# Mutating a minibinder against a BolA/IbaG family protein

The target was a BolA/IbaG family iron-sulfur metabolism protein from Bdellovibrionales.

Target sequence: MPENKNLFPEITDLGYNACSMTAEEMEKRLKATYPQSTVAVIDSRGDQHHFEIRIKAPELETKTLIERHQEIMSVFDKELKSGEIHALSIKTL

Starting binder: GNVWVTYLDEDYPDYFYVMLDGRPYYVRLRGNRLEFLVPQRVSRRTRRRVRRYAKEFRRRMAQ

Backbone model:
């Protein structure tokens, strides 16, 4: 069996290891944060930078609009600061 | 881009989220009156930029 074959060359390329955020990864993180939620994330421009989040969660129903927005934004604070996410449109149901 | 503006919620058109230089600003804009919705220190220059971008967004959405 050949050893040391690089089966994933894109992963090892310098500059290509910076991951763009995906809608699927965002859904996974939101479900982990709000396990009883129903979540849909849409890559609204198809560019992996502008996303719409639609979420219904019991934990959010008792909170004001701004509190909900701030909590959800904080889940992605690193990516918003790094520029991986440029904008989030959040709709709580 | 270093600037992005949208509604916090489309049902509340006076409330905006402004991303400016990697930092979010949550604001209410009524006429020309800008109010920051969470406590944060904001320079006079940043306040003027946030208001300008929010006003521009509101104008574009009104068309």
């Amino acid at each position: 069996m050949p050893e040391n074959k690089n089966l994933f060359p894109e992963i090892t390329d310098l500059g290509y290891n910076a991951c763009s955020m995906t809608a699927e990864e965002m859904e996974k993180r939101l479900k982990a944060t709000y396990p009883q939620s129903t979540v849909a994330v849409i890559d609204s421009r198809g560019d992996q930078h502008h996303f719409e989040i639609r979420i219904k969660a019991p934990e959010l129903e008792t909170k004001t609009l701004i509190e909900r927005h701030q909590e959800i934004m904080s889940v992605f604070d690193k990516e918003l600061k790094s520029g991986e996410i440029h904008a989030l449109s959040i709709k709580t149901l | 881009g270093n600037v992005w503006v949208t509604y916090l919620d489309e049902d509340y058109p006076d409330y905006f989220y402004v991303m400016l230089d990697g930092r979010p600003y949550y604001v209410r804009l009524r006429g020309n009156r800008l109010e920051f919705l969470v406590p944060q220190r904001v320079s006079r220059r940043t306040r003027r930029r946030v208001r300008r971008y929010a006003k521009e967004f509101r104008r574009r959405m009104a068309q």

Every structure and binding outcome described here was predicted by computation, and none was measured.

## Trial 1: L to Y at position 8

The binder's L8 sat in a loop, resting against H69 on a target helix. Put simply, tyrosine here made the binder stick less tightly in the prediction, and the starting design remained the baseline. The variant could not be placed reliably on the target. The ring may have been too bulky for the space.

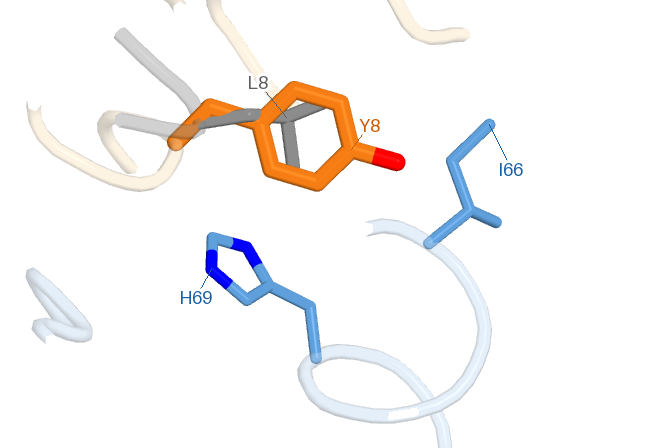
L to Y at position 8 beside target I66 and H69, with the old side chain gray, the new one orange and target residues blue. The close-ups each come from a single predicted structure, whose polar contacts are dashed; only those that persist from model to model count as bonds in the text.

## Trial 2: L to V at position 8

The same leucine, against the target's H69, was shortened to valine. Predicted binding went down, and L8 stayed. Again no dependable pose emerged. With both a larger and a smaller residue faring worse, I suspected a fairly narrow size preference.

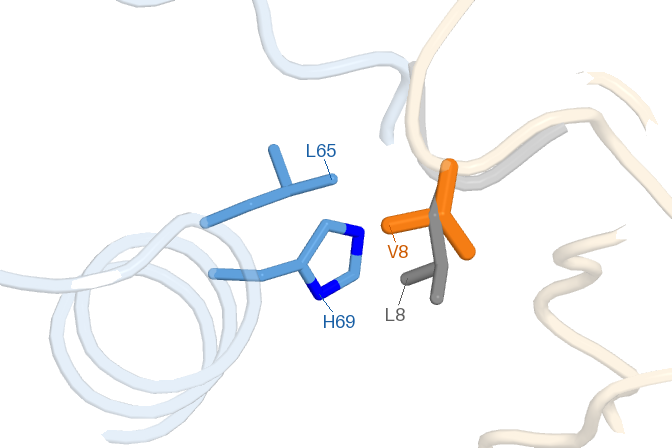
L to V at position 8, laid onto the earlier pose, with target L65 and H69.

## Trial 3: W to Y at position 4

W4, on the binder's first strand, lay against the target's H50 and A87. Tyrosine was expected to leave affinity about intact and was not kept. Y4 held on to A87, lost H50, and picked up L88 through packing and a hydrogen bond to its backbone. The gains and losses may have cancelled.

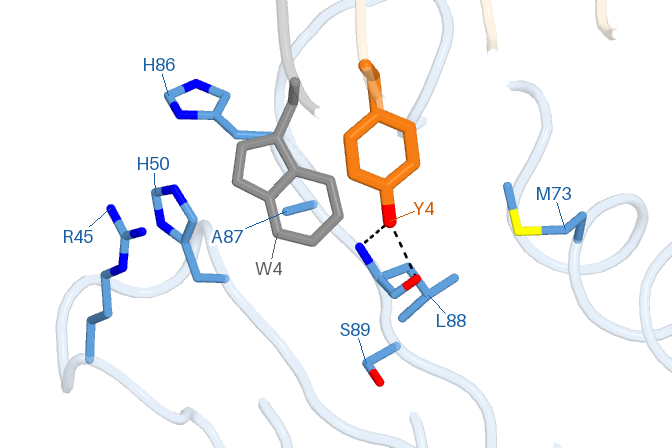
W to Y at position 4, with target residues including H50, A87 and L88.

## Trial 4: W to Y at position 4, P to K at position 39, M to R at position 61

Of these binder residues, only W4 touched the target steadily, at H50 and A87; P39 was in a loop and M61 in the helix. The modelled complex was likely no different in tightness from the baseline, which stood. Y4 packed on A87 alone, and neither new positive side chain found a lasting partner, consistent with their lying outside the interface.

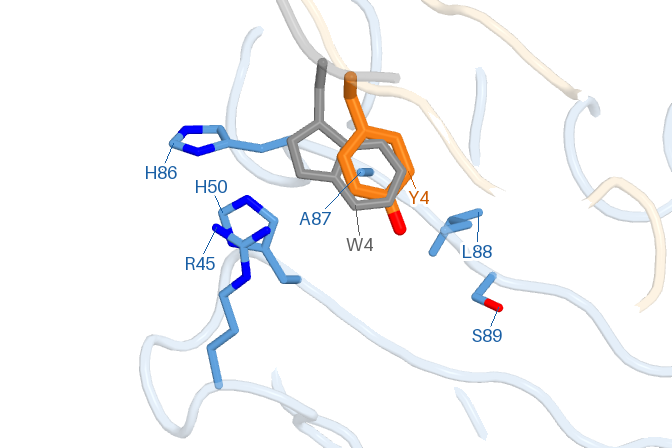
W to Y at position 4, with target residues including R45, H50 and A87.

## Trial 5: W to H at position 4

Histidine put a smaller, more polar ring where W4 had met the target's H50 and A87. My read of the prediction was no real difference in affinity, so W4 stayed. H4 still reached A87. Any of the rings tried could apparently cover that alanine, and the H50 contact seemed dispensable.

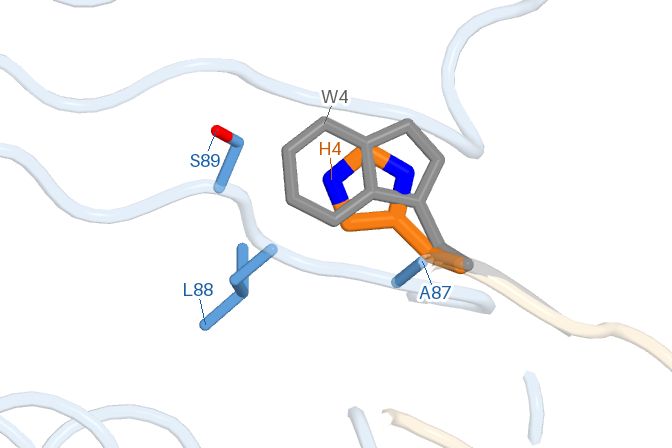
W to H at position 4, with the old binder laid onto the new pose, near target A87, L88 and S89.

## Trial 6: Y to H at position 26

Y26, on the binder's third strand, packed against the target's helical H69 and Q70. One would expect the histidine variant to bind more weakly than the baseline, and it was dropped. Its position on the target was uncertain. Histidine probably offered this helix too little reach or nonpolar surface.

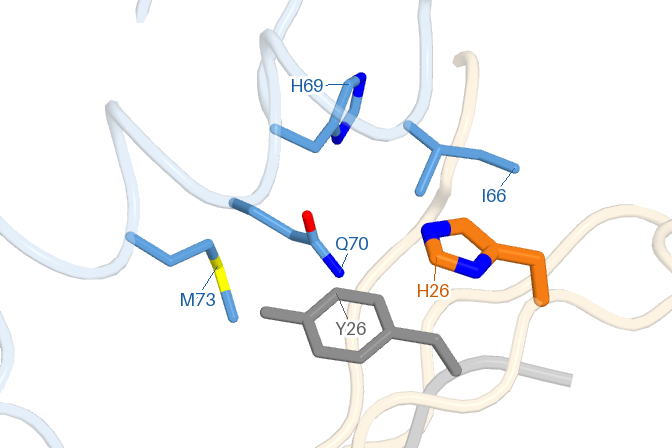
Y to H at position 26, with target I66, H69, Q70 and M73.

## Trial 7: Y to T at position 17, Y to D at position 26, L to K at position 37

All three binder residues faced the same target helix: Y17, on the second strand, met H69 and M73, Y26 met H69 and Q70, and the loop residue L37 met I66. In short, the combination was predicted to loosen the binder's grip and was set aside. No convincing pose was found. Swapping so much hydrophobic surface for polar and charged groups likely undid the packing, though no single mutation could be blamed.

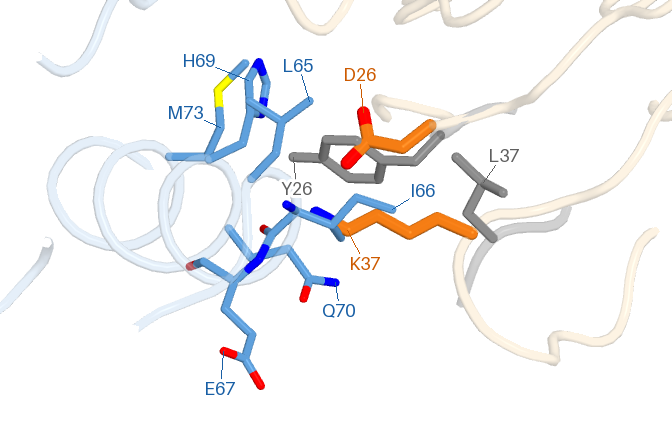
L to K at position 37 and Y to D at position 26, laid onto the earlier pose, with target residues including I66, H69 and Q70.

## Trial 8: E to L at position 10

The binder's loop residue E10 only grazed the target's K91. With leucine, computed binding stayed about where it was, and so did the baseline. The variant lacked a trustworthy pose, however, so this was only weak evidence that the acid was unimportant.

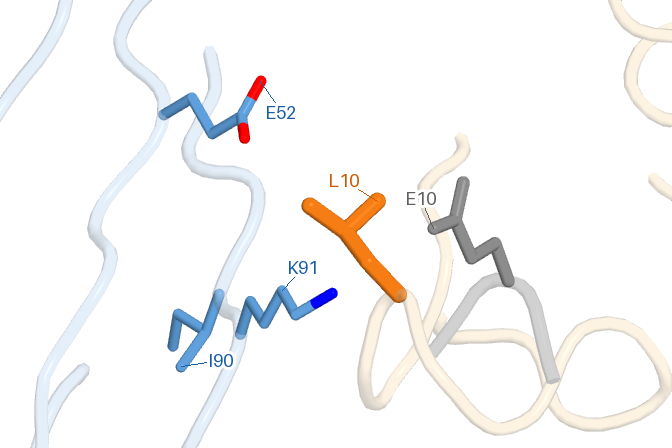
E to L at position 10, with target E52, I90 and K91.

## Trial 9: Y to L at position 12

Y12, in the same binder loop, brushed the target's L65. Leucine was expected to leave affinity largely unchanged and was not adopted. L12 made similarly faint contact, suggesting that little here depended on the ring.

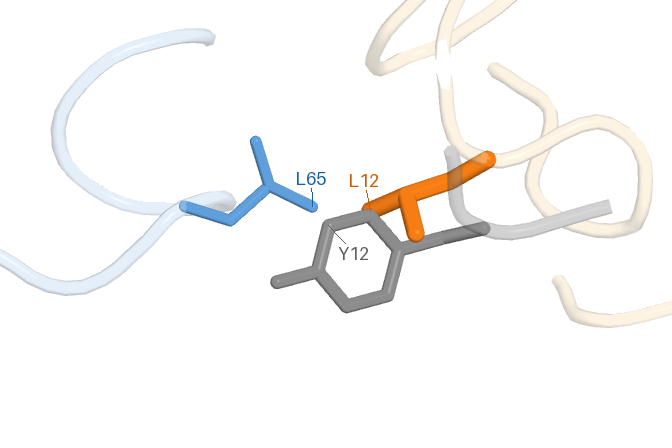
Y to L at position 12, with target L65.

## Trial 10: R to Q at position 23

R23, on the binder's third strand, had no persistent contact with the target. The predicted complex with glutamine was likely about as tight as the baseline, so R23 remained. Q23 did not engage the target either, and the lost charge seemed to matter little.

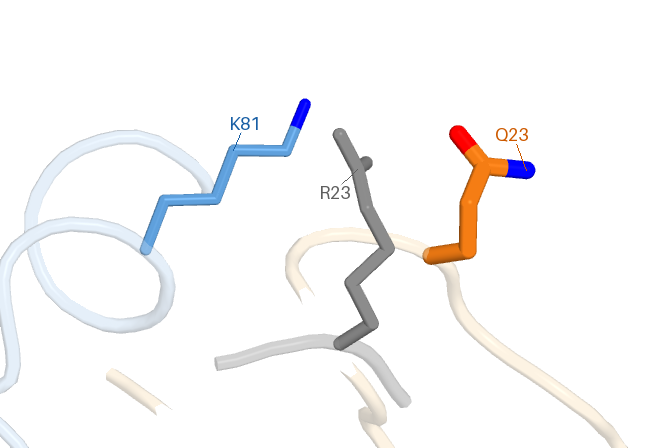
R to Q at position 23, with target K81.

## Trial 11: Y to W at position 12

The binder's Y12, in glancing contact with the target's L65, was enlarged to tryptophan. I read the computed result as probably no real change in affinity, and the baseline held. W12 made no steady contact. Elsewhere, the binder's W4 gained packing on target R45 and its Y17 a hydrogen bond to the backbone of target L88, without evident benefit.

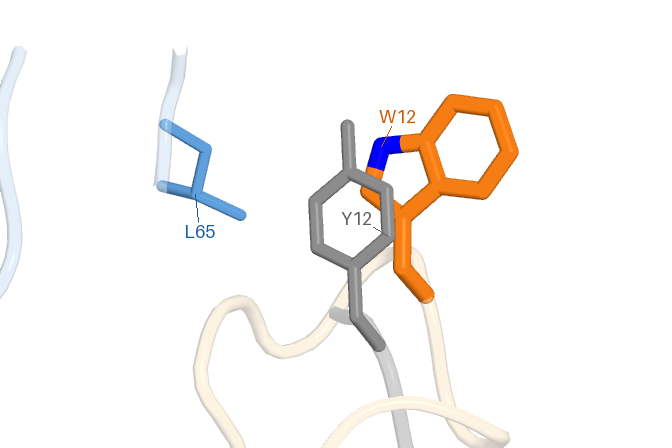
Y to W at position 12, with target L65.

## Trial 12: W to Y at position 4, Y to F at position 17, Y to F at position 26

These binder rings covered the target's H50 and A87 (W4), H69 and M73 (Y17), and H69 and Q70 (Y26). One would expect weaker binding from this variant than from the baseline, and it was discarded. It had no reliable pose to inspect. Tyrosine at position 4 had been neutral alone, so suspicion fell on the loss of either hydroxyl, or on the combination.

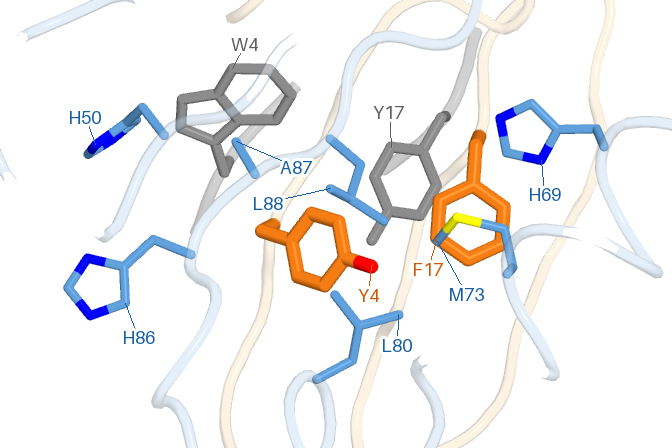
W to Y at position 4 and Y to F at position 17, with target residues including H50, H69, M73 and A87.

## Trial 13: M to R at position 19

M19, on the binder's second strand, only just reached the target's helical L80. Put simply, arginine was predicted to make the binder stick far more tightly, and this became the baseline. R19 packed against L80, while the binder's W4 gained contact with target M73 and its Y26 with target I66. Arginine's long hydrocarbon stem can lie along a leucine while the charged tip stays wet, which may have helped seat the whole sheet. No salt bridge appeared to explain the gain.

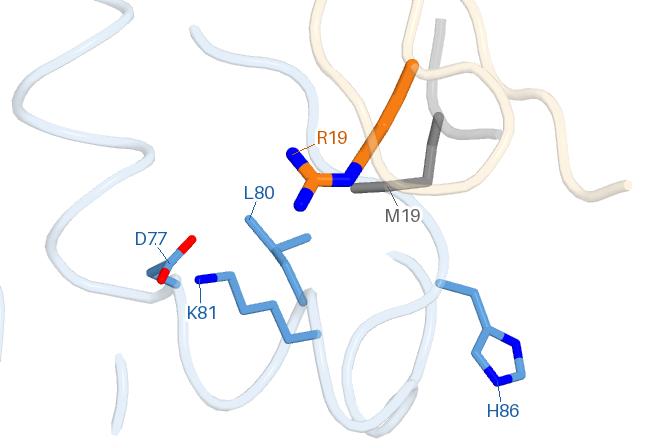
M to R at position 19, with target D77, L80, K81 and H86.

## Trial 14: Y to A at position 17

Alanine removed the binder ring that lay across the target's H69 and M73. Predicted binding went down sharply, and Y17 was retained. The variant could not be positioned with confidence. As this was a lone mutation, it argued that the ring, presumably by burying those two side chains, was a mainstay of the interface.

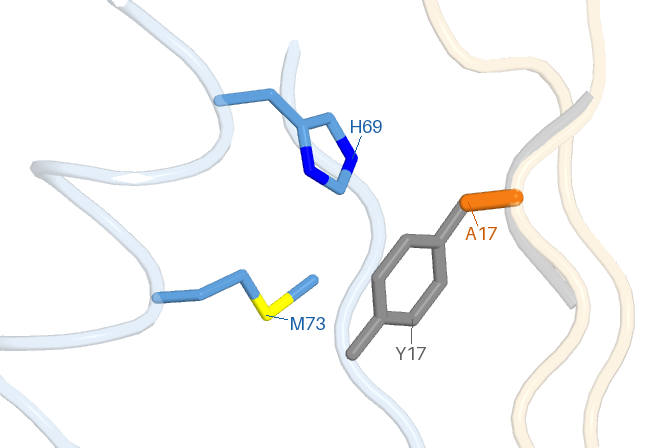
Y to A at position 17, laid onto the earlier pose, with target H69 and M73.

## Trial 15: L to I at position 8

In the current baseline, the binder's L8 touched both L65 and H69 of the target. Isoleucine was expected to raise affinity, and it joined R19 in the baseline. I8 packed on H69, and the binder's Y12 now settled against L65. Isoleucine keeps leucine's volume, unlike tyrosine or valine, but branches nearer the backbone, so it may have filled the space while letting the loop sit better.

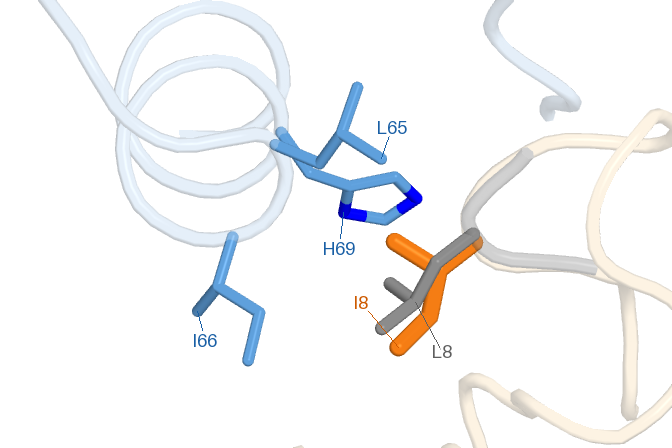
L to I at position 8, with target L65, I66 and H69.

## Trial 16: L to A at position 37

The binder's L37 made a hydrophobic contact with the target's I66. The modelled complex with alanine was likely looser than the baseline, so leucine stayed. A37 hardly reached I66; a methyl group was presumably too short to cover it.

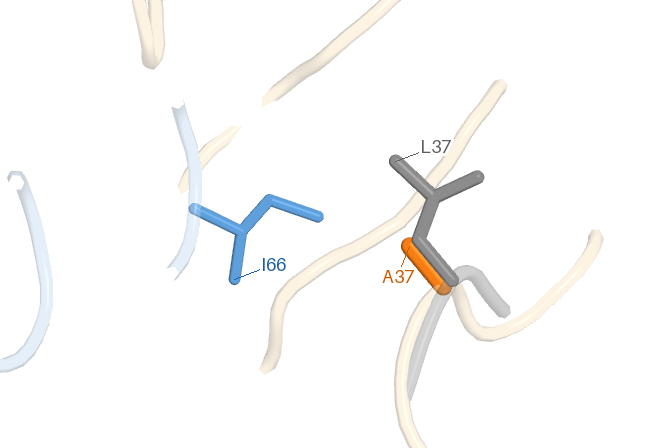
L to A at position 37, with target I66.

## Trial 17: I to V at position 8, D to T at position 9, R to D at position 19

The binder's I8 packed on target H69 and its R19 on L80, while its loop residue D9 lay against L65 and K91 and formed a salt bridge with that lysine. My reading of the prediction was a large loss in affinity, and none of these mutations was kept. The pose shifted. V8 still met H69 and T9 still met L65, but the salt bridge was gone, D19 had no steady contact, and the binder's T6 came away from target S89. Losing the charge pair and the L80 packing could each have hurt, but their shares could not be separated.

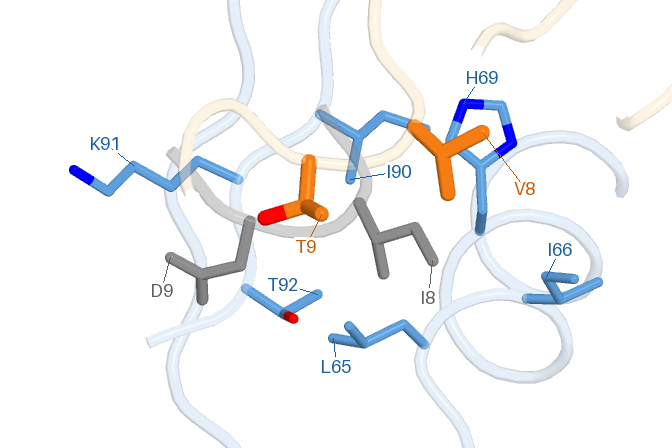
I to V at position 8 and D to T at position 9, with target residues including L65, H69 and K91.

## Trial 18: L to F at position 37

The binder leucine resting on the target's I66 was this time enlarged to phenylalanine. One would expect this variant to bind far more weakly than the baseline, and L37 was kept. F37 still packed on I66, so the contacts did not explain the drop. Taken with the alanine result, it hinted that the site needed leucine's size and shape.

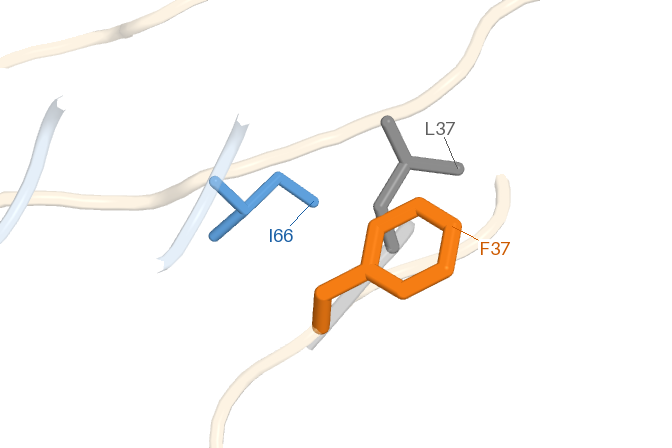
L to F at position 37, with target I66.

## Trial 19: T to D at position 6, Y to F at position 17, P to R at position 39

T6, on the binder's first strand, packed against S89 on a target strand; Y17 covered the target's H69 and M73, and P39 had no steady partner. Put simply, the three mutations together tightened predicted binding, and all entered the baseline. D6 kept the S89 packing and added a hydrogen bond to it, F17 preserved the ring's contacts, and R39 stayed clear of the target. The binder's W4 lost a hydrogen bond to the backbone of target H86.

A carboxylate is a good acceptor for a serine hydroxyl, making D6 a plausible contributor, but no variant isolated it. The tolerance of F17 here also pointed, tentatively, to position 26 as the trouble in trial 12.

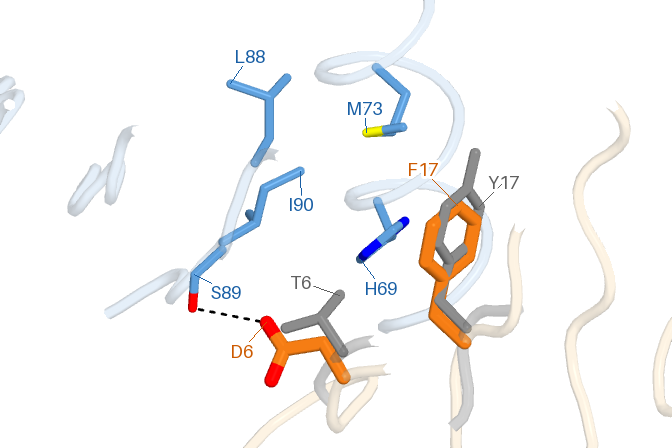
Y to F at position 17 and T to D at position 6, with target residues including H69, M73 and S89.

## The final design

The design from trial 19 was the best overall, with a confidently modelled interface and far better predicted binding than the start. It carried T to D at position 6, L to I at position 8, Y to F at position 17, M to R at position 19 and P to R at position 39.

Final binder: GNVWVDYIDEDYPDYFFVRLDGRPYYVRLRGNRLEFLVRQRVSRRTRRRVRRYAKEFRRRMAQ

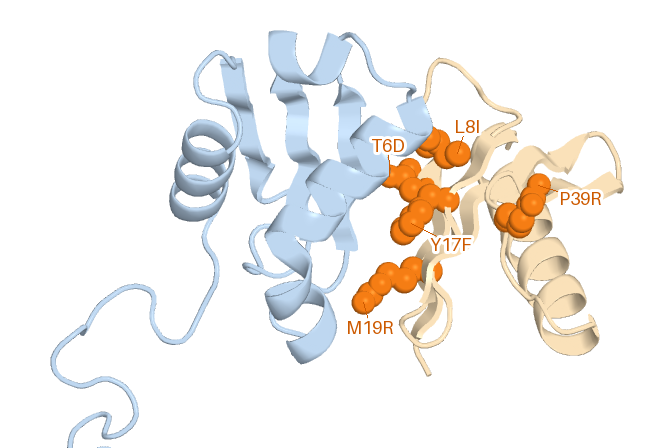
The final complex, with the target pale blue, the binder pale orange and side chains that differ from the start as orange spheres.

## What this target wants from a binder

The predictions favored close-fitting, largely hydrophobic cover for the target's helical face at L65, I66, H69, Q70 and M73. That meant an aromatic ring at binder position 17, over H69 and M73, and tyrosine at 26, which in the final model packed on I66, H69 and Q70 and hydrogen-bonded to H69. Medium aliphatic residues suited the loops: isoleucine at 8, against L65, I66 and H69, and leucine at 37, against I66.

Beside that core, arginine at binder position 19, lying along the target's L80, gave the largest predicted gain. The target's strand paired with acids: the binder's D6 hydrogen-bonded to S89, and its D9 and D11 formed salt bridges with K91, although none of these was tested alone. Binder position 4 accepted each ring tried over A87, and positions 12 and 23 looked forgiving.

The predictions argued against removing the ring at 17, putting histidine at 26, going larger or smaller at 8 or 37, and giving up the acid at 9 together with the arginine at 19. They favored a matched size and shape over added bulk.